Target, a HAD superfamily hydrolase from Fructilactobacillus fructivorans: MVNAIWDFDGTLFNTYPYMVTSFCKALDENGVSDVNFDSESIYEDMRIHSLGASETKYCASFNINRDQFSRSYKQFERDEVMLAKPFAGVRAVLSDVIGTGGSNGLLTHRDDQAITLLNDFDLKNCLLVL

Starting antibody Fv: VH: QVQLKQSDAELVKPGASVKISCKASGYFFPQGPLHWVKQKPEQGLDWIGYIIPFSGYTKYNEKFKDKVTLTADKSSSTASMHLNSLTSEDSAVYFCKRPSNYITYWGQGTTLTVSS VL: DILMTQSHKFMSTSVGDRVSITCKASQDLGNYLAWYQQKPGRSPKVLIYSASNRYTGVPDRFTGSGSGTDFTLTISNVQSEDLTDYFCQQNLRTHDTFGVGTKLELK

Co-folded model of the target and the binder:
């Protein structure tokens, strides 16, 4: 019997590329031309550290109000992240855990969009939201 | 090394449509925004817009939004600019460009000639 | 939109001279300005970024100065290959805007 706890972003769903797109749009809305940053560096910062750390770093670099930036980011992310898909093999792995008699837990800071995406791909029934 | 290679010059008739392409190499094409600019003699450069290939997100200069459609094909690392309902005012050199880290990489340009 | 103005469309000079090309912005850019060189039939080539930083491989006879709304590209000891077009671009906003250019010609 195997039990597993899963993260959503960058684990079940390939969300980081859409988060990076939303971050770049938020920089643009806050007056930063895209010649002044590198999307590949933002991607690595988010993966290695966090969205919050990336917001702190780039807002400090460009003298942007952090709360204003976070609002811009969330506005763009709302639509962009809904384009994300599960990584290949996710259904099979969740099903294998259930097949042993175990259960899958979901532990995420993401809002109801995670549930919407899980339902869109028929994965919600494979997980218990913690 | 970042390289942007554009499609060959085009000679087209008024009212037609055309596609100008830009093949990218030397960076992760899907995440990098790709911009397009128009250059006419004596009128300088006009920014057309950009695309982020991974998501398909586009932003247009209002001047061009009814004339131009930007697309990208991630598998071939190729961005395309579609111009519709061509007139002599569309005759220009068109550049793709990738701004990053305080510099911009430019394609070689594609000359479009609209002639009856 | 940020308007970029280059007041001289043409400037005459001689090899070995010093020439200054100006660019004015309709709003404060800080140092978010680039200078480009463009030869006939070629794509633009960056010379200066962030108002005063010379791009790698650009000869040191090219100098950028200024901030805010007034910017200058200075070419010392003009060479024959420098007799071409120069334009500025604001790097503050993604909606790129460009000076119309200054053509440097032989006197």
């Amino acid at each position: 019997m195997v039990n597993a706890i899963w993260d959503f972003d960058g684990t079940l769903f390939n969300t980081y590329p859409y988060m990076v797109t939303s971050f770049c749009k938020a920089l643009d809305e806050n007056g930063v031309s895209d010649v002044n940053f590198d999307s590949e560096s933002i991607y690595e910062d988010m993966r290695i550290h966090s969205l919050g750390a990336s917001e702190t770093k780039y807002c400090a670099s460009f003298n942007i109000n952090r709360d204003q930036f976070s609002r811009s980011y969330k506005q763009f992310e709302r639509d962009e992240v809904m384009l994300a898909k599960p990584f290949a093999g996710v259904r099979a792995v969740l099903s294998d855990v259930i097949g042993t008699g175990g259960s899958n837990g979901l532990l995420t800071h993401r809002d109801d969009q995670a549930i919407t995406l899980l339902n869109d791909f028929d994965l919600k029934n494979c997980l218990l939201v913690l | 090394q970042v390289q942007l290679k554009q499609s060959d010059a085009e000679l087209v008739k008024p009212g037609a449509s055309v596609k100008i392409s830009c093949k990218a190499s030397g960076y992760f094409f899907p995440q990098g925004p790709l911009h397009w600019v128009k250059q006419k003699p004596e009128q300088g450069l006009d920014w057309i817009g950009y695309i982020i290939p991974f998501s398909g997100y586009t932003k247009y200069n209002e001047k061009f939004k009814d004339k131009v459609t930007l697309t990208a094909d991630k598998s071939s690392s190729t961005a395309s600019m579609h111009l519709n309902s061509l007139t002599s005012e569309d005759s220009a050199v068109y550049f793709c460009k990738r701004p990053s880290n305080y510099i911009t990489y430019w394609g070689q340009g594609t000359t479009l000639t609209v002639s009856s | 939109d940020i308007l970029m103005t280059q007041s001289h469309k043409f400037m005459s000079t001689s090899v070995g001279d010093r020439v200054s090309i100006t660019c004015k912005a309709s709003q404060d850019l800080g140092n978010y300005l680039a200078w480009y060189q463009q030869k006939p039939g070629r794509s633009p080539k960056v010379l200066i970024y962030s108002a005063s930083n010379r791009y790698t491989g650009v000869p040191d006879r090219f100098t950028g100065s200024g901030s805010g709304t007034d910017f200058t590209l200075t070419i010392s000891n003009v060479q024959s290959e420098d007799l071409t077009d120069y334009f500025c671009q604001q790097n503050l906003r993604t909606h790129d805007t460009f000076g119309v250019g200054t053509k440097l010609e032989l006197k």

The site centred on the target stretch from Asp28 to Glu40, rich in acidic side chains and accessible backbone, and on a neighbouring helix bearing Pro17, Tyr18, Thr21 and Lys25. In the antibody's heavy chain (HC), CDR-H2 lay along the helix, CDR-H1 reached from Pro17 to Glu40, and CDR-H3 met Val35, Asn36 and Asp38. The light chain (LC) added contacts between Asp28 and Asn36.

Antibody residues are marked HC or LC and numbered sequentially along each chain; unmarked residues belong to the target. Every structure and binding effect described here was predicted by computation, not measured.

The first step, HC Q31I + S100A, was in short far better for predicted binding than the start. HC Ile31 kept the glutamine's contacts with Pro17, Val20 and Ser39, including the backbone hydrogen bond to Ser39, and extended them to Glu40 and Tyr43. HC Ala100 gave up the serine's hydrogen bond to Asp38, but HC Asn101 formed one instead, while HC Tyr50 gained one to Asp28. A nonpolar side chain plausibly suited the patch around Val20 and Tyr43, although neither substitution was tested alone. This design became the running best.

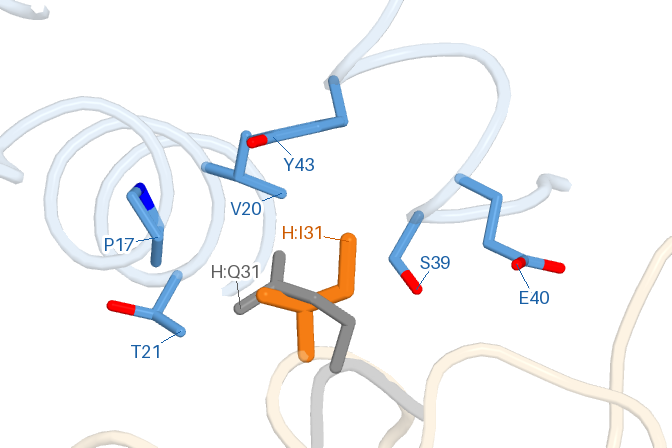
HC Q31I is shown with the old side chain in gray, the new one in orange, and target residues including Pro17, Val20, Ser39 and Tyr43 in blue. Each close-up shows one of several predicted models, with close polar atoms joined by dashes; the discussion ignores those that don't recur across predictions.

As a result of HC Y57D + R98K, predicted affinity was lost, and the running best stood. HC Asp57 replaced the tyrosine's packing against Lys25 with a salt bridge, but lay near the like-charged Glu80. HC Lys98 preserved the salt bridge to Asp38. Elsewhere, HC Tyr50 and HC Lys59 lost their bonds to Asp28, and HC Ile31 its hydrogen bond to Ser39. These losses may have outweighed the new ion pair.

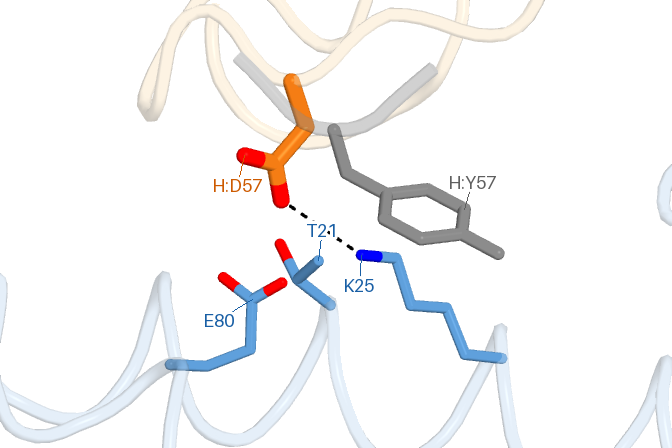
HC Y57D is shown with Thr21, Lys25 and Glu80.

With HC S55G + Y57I, the antibody was expected to bind worse, and the pair was set aside. HC Ser55 had rested against Tyr18 and hydrogen-bonded to Glu80, whereas glycine made no lasting contact. HC Ile57 still met Lys25 and also reached Thr21. The hydrogen bonds from HC Tyr50 to Asp28 and HC Asn101 to Asp38 disappeared, suggesting that extra packing did not repay the lost polar contacts.

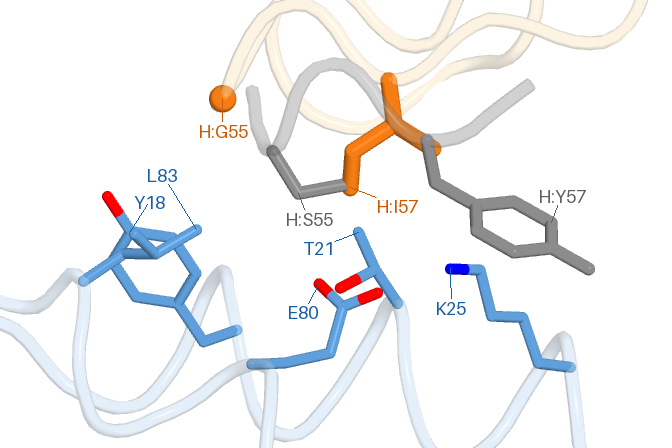
HC S55G + Y57I is shown with Tyr18, Thr21, Lys25 and Glu80.

The computed verdict on HC Y50G + N101T was far worse, leaving the running best unchanged. HC Gly50 had no hydroxyl to offer Asp28, and LC Thr94 stopped packing against that residue too. HC Thr101 kept the main-chain hydrogen bonds to Val35 and Phe37 but lost the asparagine's hold on Asp38. Removing partners from both carboxylates probably explained the drop, since a partly buried charge is costly without hydrogen bonds.

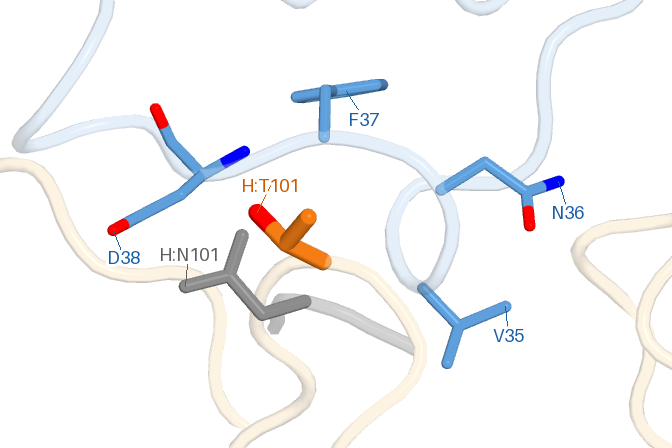
HC N101T is shown with Val35, Asn36, Phe37 and Asp38.

Through HC F28T + S55E, predicted affinity was gained. HC Thr28 gave up the phenylalanine's contact with Tyr43 but added a side-chain hydrogen bond to Glu40 beside the existing backbone one. HC Glu55 exchanged the serine's contact with Tyr18 and bond to Glu80 for a hydrogen bond to Thr21 and a salt bridge to Lys25. It also lay against Glu80, but the pair's new polar contacts apparently outweighed any repulsion. Both substitutions entered the running best.

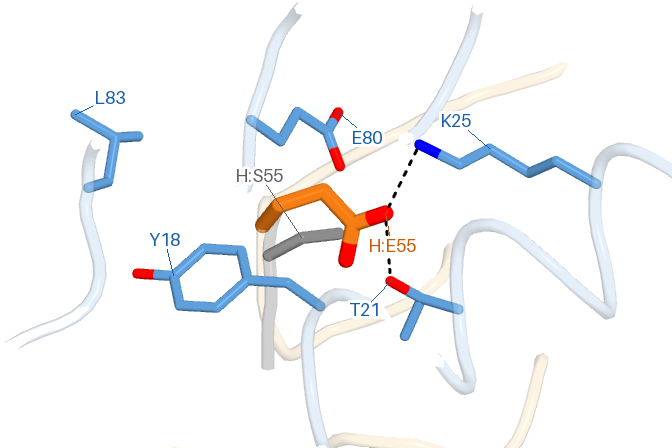
HC S55E is shown with Tyr18, Thr21, Lys25 and Glu80.

When HC N101M + Y102T was made, the modelled antibody bound far worse, and the step was discarded. HC Met101 lay against Phe37 and Asp38 without the asparagine's hydrogen bonds to Val35, Phe37 and Asp38. HC Thr102 lost both the tyrosine's main-chain bond to Val35 and its packing against Asn36. The likely cause was the collapse of backbone pairing between CDR-H3 and the target, which side chains can influence by shaping the loop.

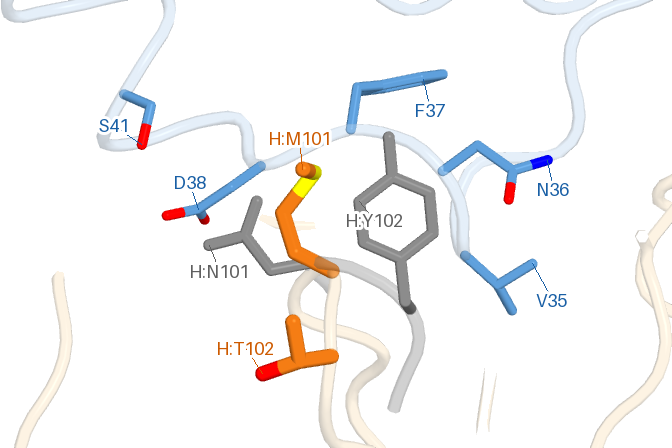
HC N101M + Y102T is shown with Val35, Asn36, Phe37 and Asp38.

LC N91L + L92W could be summed up as far worse in prediction, and was not kept. LC Leu91 retained the asparagine's contact with Val35 and backbone hydrogen bond to Asn36. LC Trp92, like the leucine before it, only grazed the loop around Gly31 and Ser33. These nearly unchanged contacts did not explain the loss.

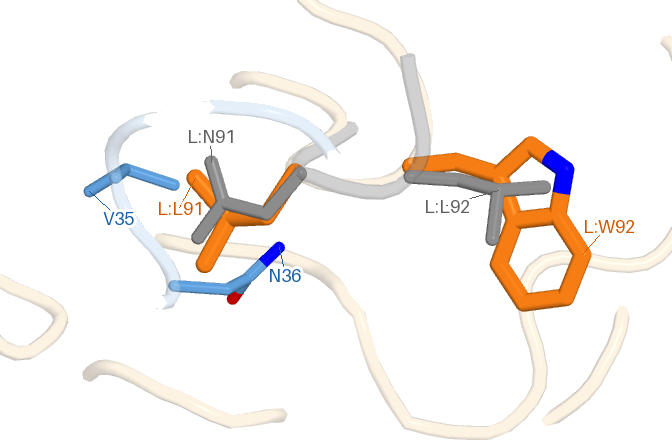
LC N91L + L92W is shown with Val35 and Asn36.

After HC Y102L + LC D96E, predicted affinity was neither appreciably gained nor lost, so the running best stayed. HC Leu102 reproduced the tyrosine's main-chain bond to Val35 and its packing against Asn36, suggesting that the aromatic ring was dispensable. LC Asp96 had only brushed Ser33, and glutamate found no stable partner.

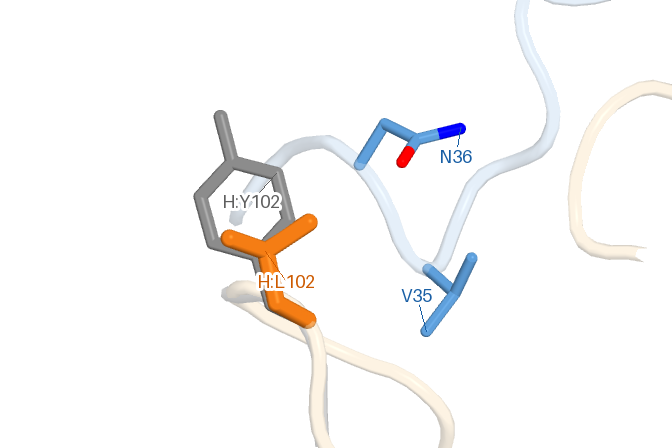
HC Y102L is shown with Val35 and Asn36.

Given HC Y102V + T104I, the antibody was predicted to bind worse, and neither substitution was retained. HC Val102 kept the bond to Val35 but no longer reached Asn36, while HC Ile104 pressed more closely on Val35 than threonine had. Short, branched valine and threonine at HC 102 had both missed Asn36, so reach may have mattered, although each came with another substitution.

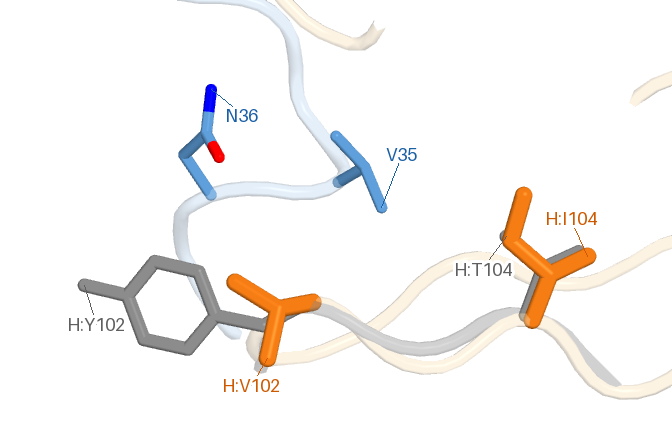
HC Y102V + T104I is shown with Val35 and Asn36.

In a word, the predicted effect of HC A100V + LC R93K was neutral, and the running best held. HC Val100 touched Asp38 as alanine had. LC Lys93 lost the arginine's packing and hydrogen bond at Gly31 and merely skimmed Ser33, which hinted that the Gly31 contact contributed little.

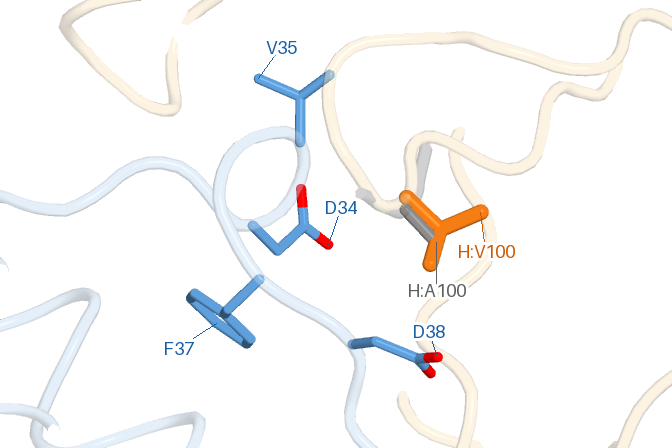
HC A100V is shown with Asp34, Val35, Phe37 and Asp38.

As a result of HC G32P + LC L92F, computed affinity fell, and the pair was dropped. Neither position made more than a glancing contact before or after. The neighbouring HC Ile31, however, lost its packing against Thr21 and Ser39 and its backbone bond to Ser39. Proline restricts the main chain and may have distorted CDR-H1, though a cost from LC Phe92 could not be excluded.

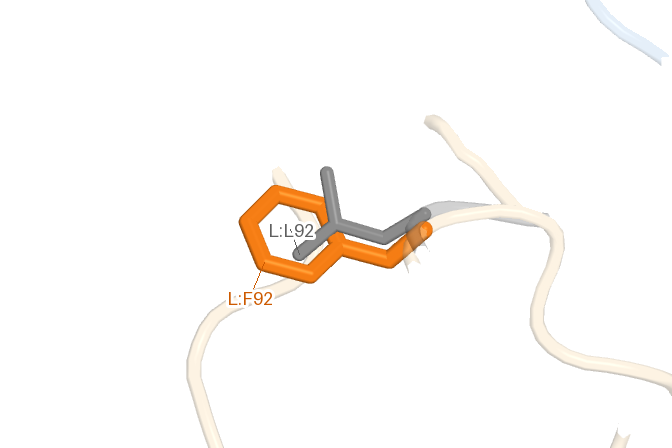
LC L92F is shown with no target residue near enough to be drawn.

With HC F54Y + LC L92D in place, binding was expected to be worse, and the running best remained. HC Tyr54 lay against Pro17 and Tyr18 just as phenylalanine had, and LC Asp92 stayed at the fringe near Gly31 and Ser33. The contacts offered no clear explanation, although an added carboxylate might be unwelcome near so acidic a site.

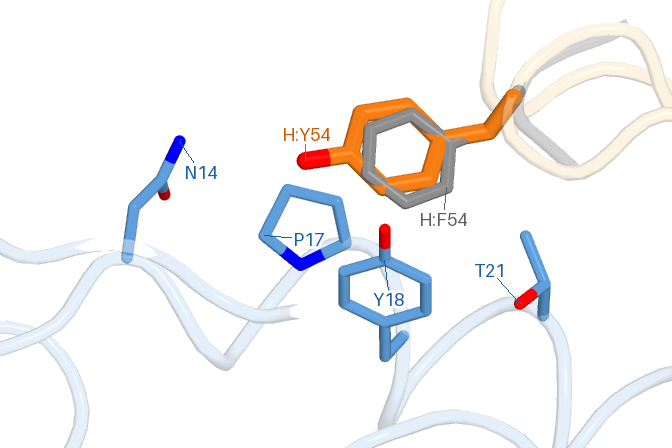
HC F54Y is shown with Asn14, Pro17, Tyr18 and Thr21.

The prediction for HC A100L + LC R93T was essentially neutral, and the pair was not adopted. HC Leu100 maintained contact with Asp38, although HC Arg98 lost its salt bridge there. LC Thr93 let go of Gly31, as lysine had. Both positions again appeared tolerant.

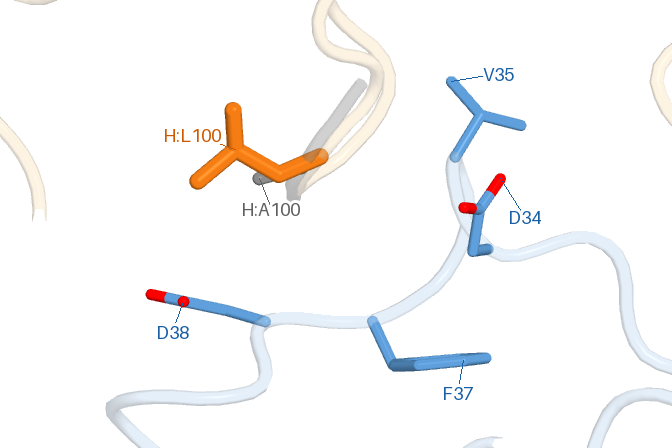
HC A100L is shown with Asp34, Val35, Phe37 and Asp38.

As a result of HC G32S + F54L, predicted affinity rose. HC Ser32 hydrogen-bonded to Ser39, which glycine had scarcely reached. HC Leu54 kept the contacts with Pro17 and Tyr18 and took over packing against Thr21 from HC Glu55, while HC Arg98 gained a salt bridge to Glu40. The added hydroxyl, the fit of a flexible aliphatic side chain to the helix, or both may have been responsible. The pair joined the running best.

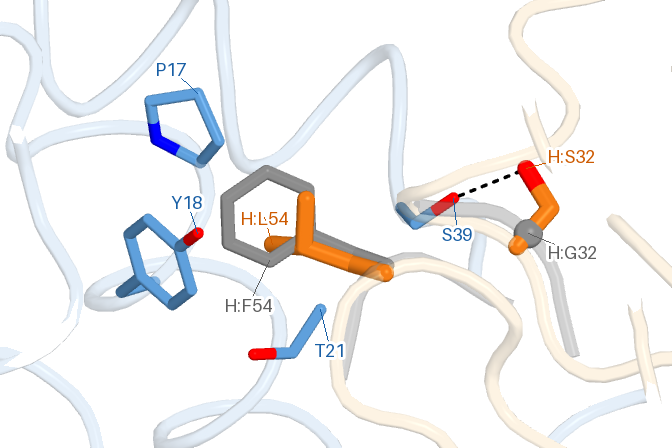
HC G32S + F54L is shown with Pro17, Tyr18, Thr21 and Ser39.

The best design overall carried HC F28T + Q31I + G32S + F54L + S55E + S100A with an unchanged light chain. It was predicted to bind far better than the start, through a confidently modelled interface.

Final sequence: VH: QVQLKQSDAELVKPGASVKISCKASGYTFPISPLHWVKQKPEQGLDWIGYIIPLEGYTKYNEKFKDKVTLTADKSSSTASMHLNSLTSEDSAVYFCKRPANYITYWGQGTTLTVSS VL: DILMTQSHKFMSTSVGDRVSITCKASQDLGNYLAWYQQKPGRSPKVLIYSASNRYTGVPDRFTGSGSGTDFTLTISNVQSEDLTDYFCQQNLRTHDTFGVGTKLELK

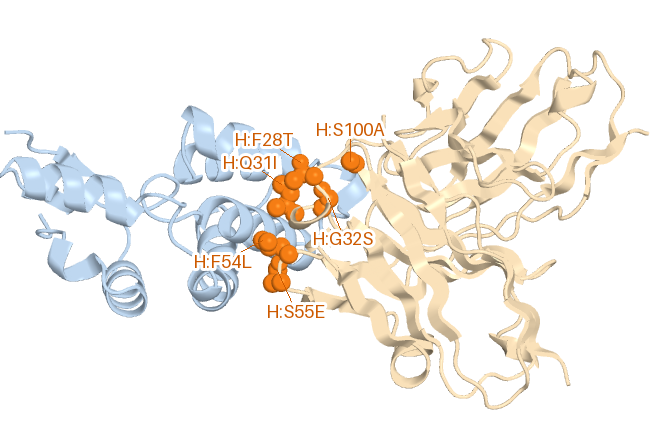
The whole final complex is shown with the target in pale blue, the antibody in pale orange, and side chains that differ from the start as orange spheres.

Taken together, the predictions favoured a binder that paired with the target's backbone and supplied partners for its carboxylates. HC Asn101 and HC Tyr102 provided the pairing at Val35 and Phe37, with leucine an apparent alternative at HC 102. HC Tyr50, HC Lys59 and LC Thr94 served Asp28, HC His35 served Asp34, and HC Arg98, HC Asn101 and HC Thr28 covered Asp38 and Glu40 between them. Around Pro17 and Thr21, the favoured side chains were aliphatic, at HC 31 and HC 54. Beside them, a small hydroxyl at HC 32 met Ser39 and a glutamate at HC 55 met Lys25. HC 100 and LC 93 allowed some variety.

The predictions disfavoured designs that stripped partners from Asp28 or Asp38, put a short branched residue at HC 102 or proline at HC 32, or replaced HC Tyr57, HC Asn101, LC Asn91 or LC Leu92. Because substitutions always came in pairs, these preferences remained inferences for any single position.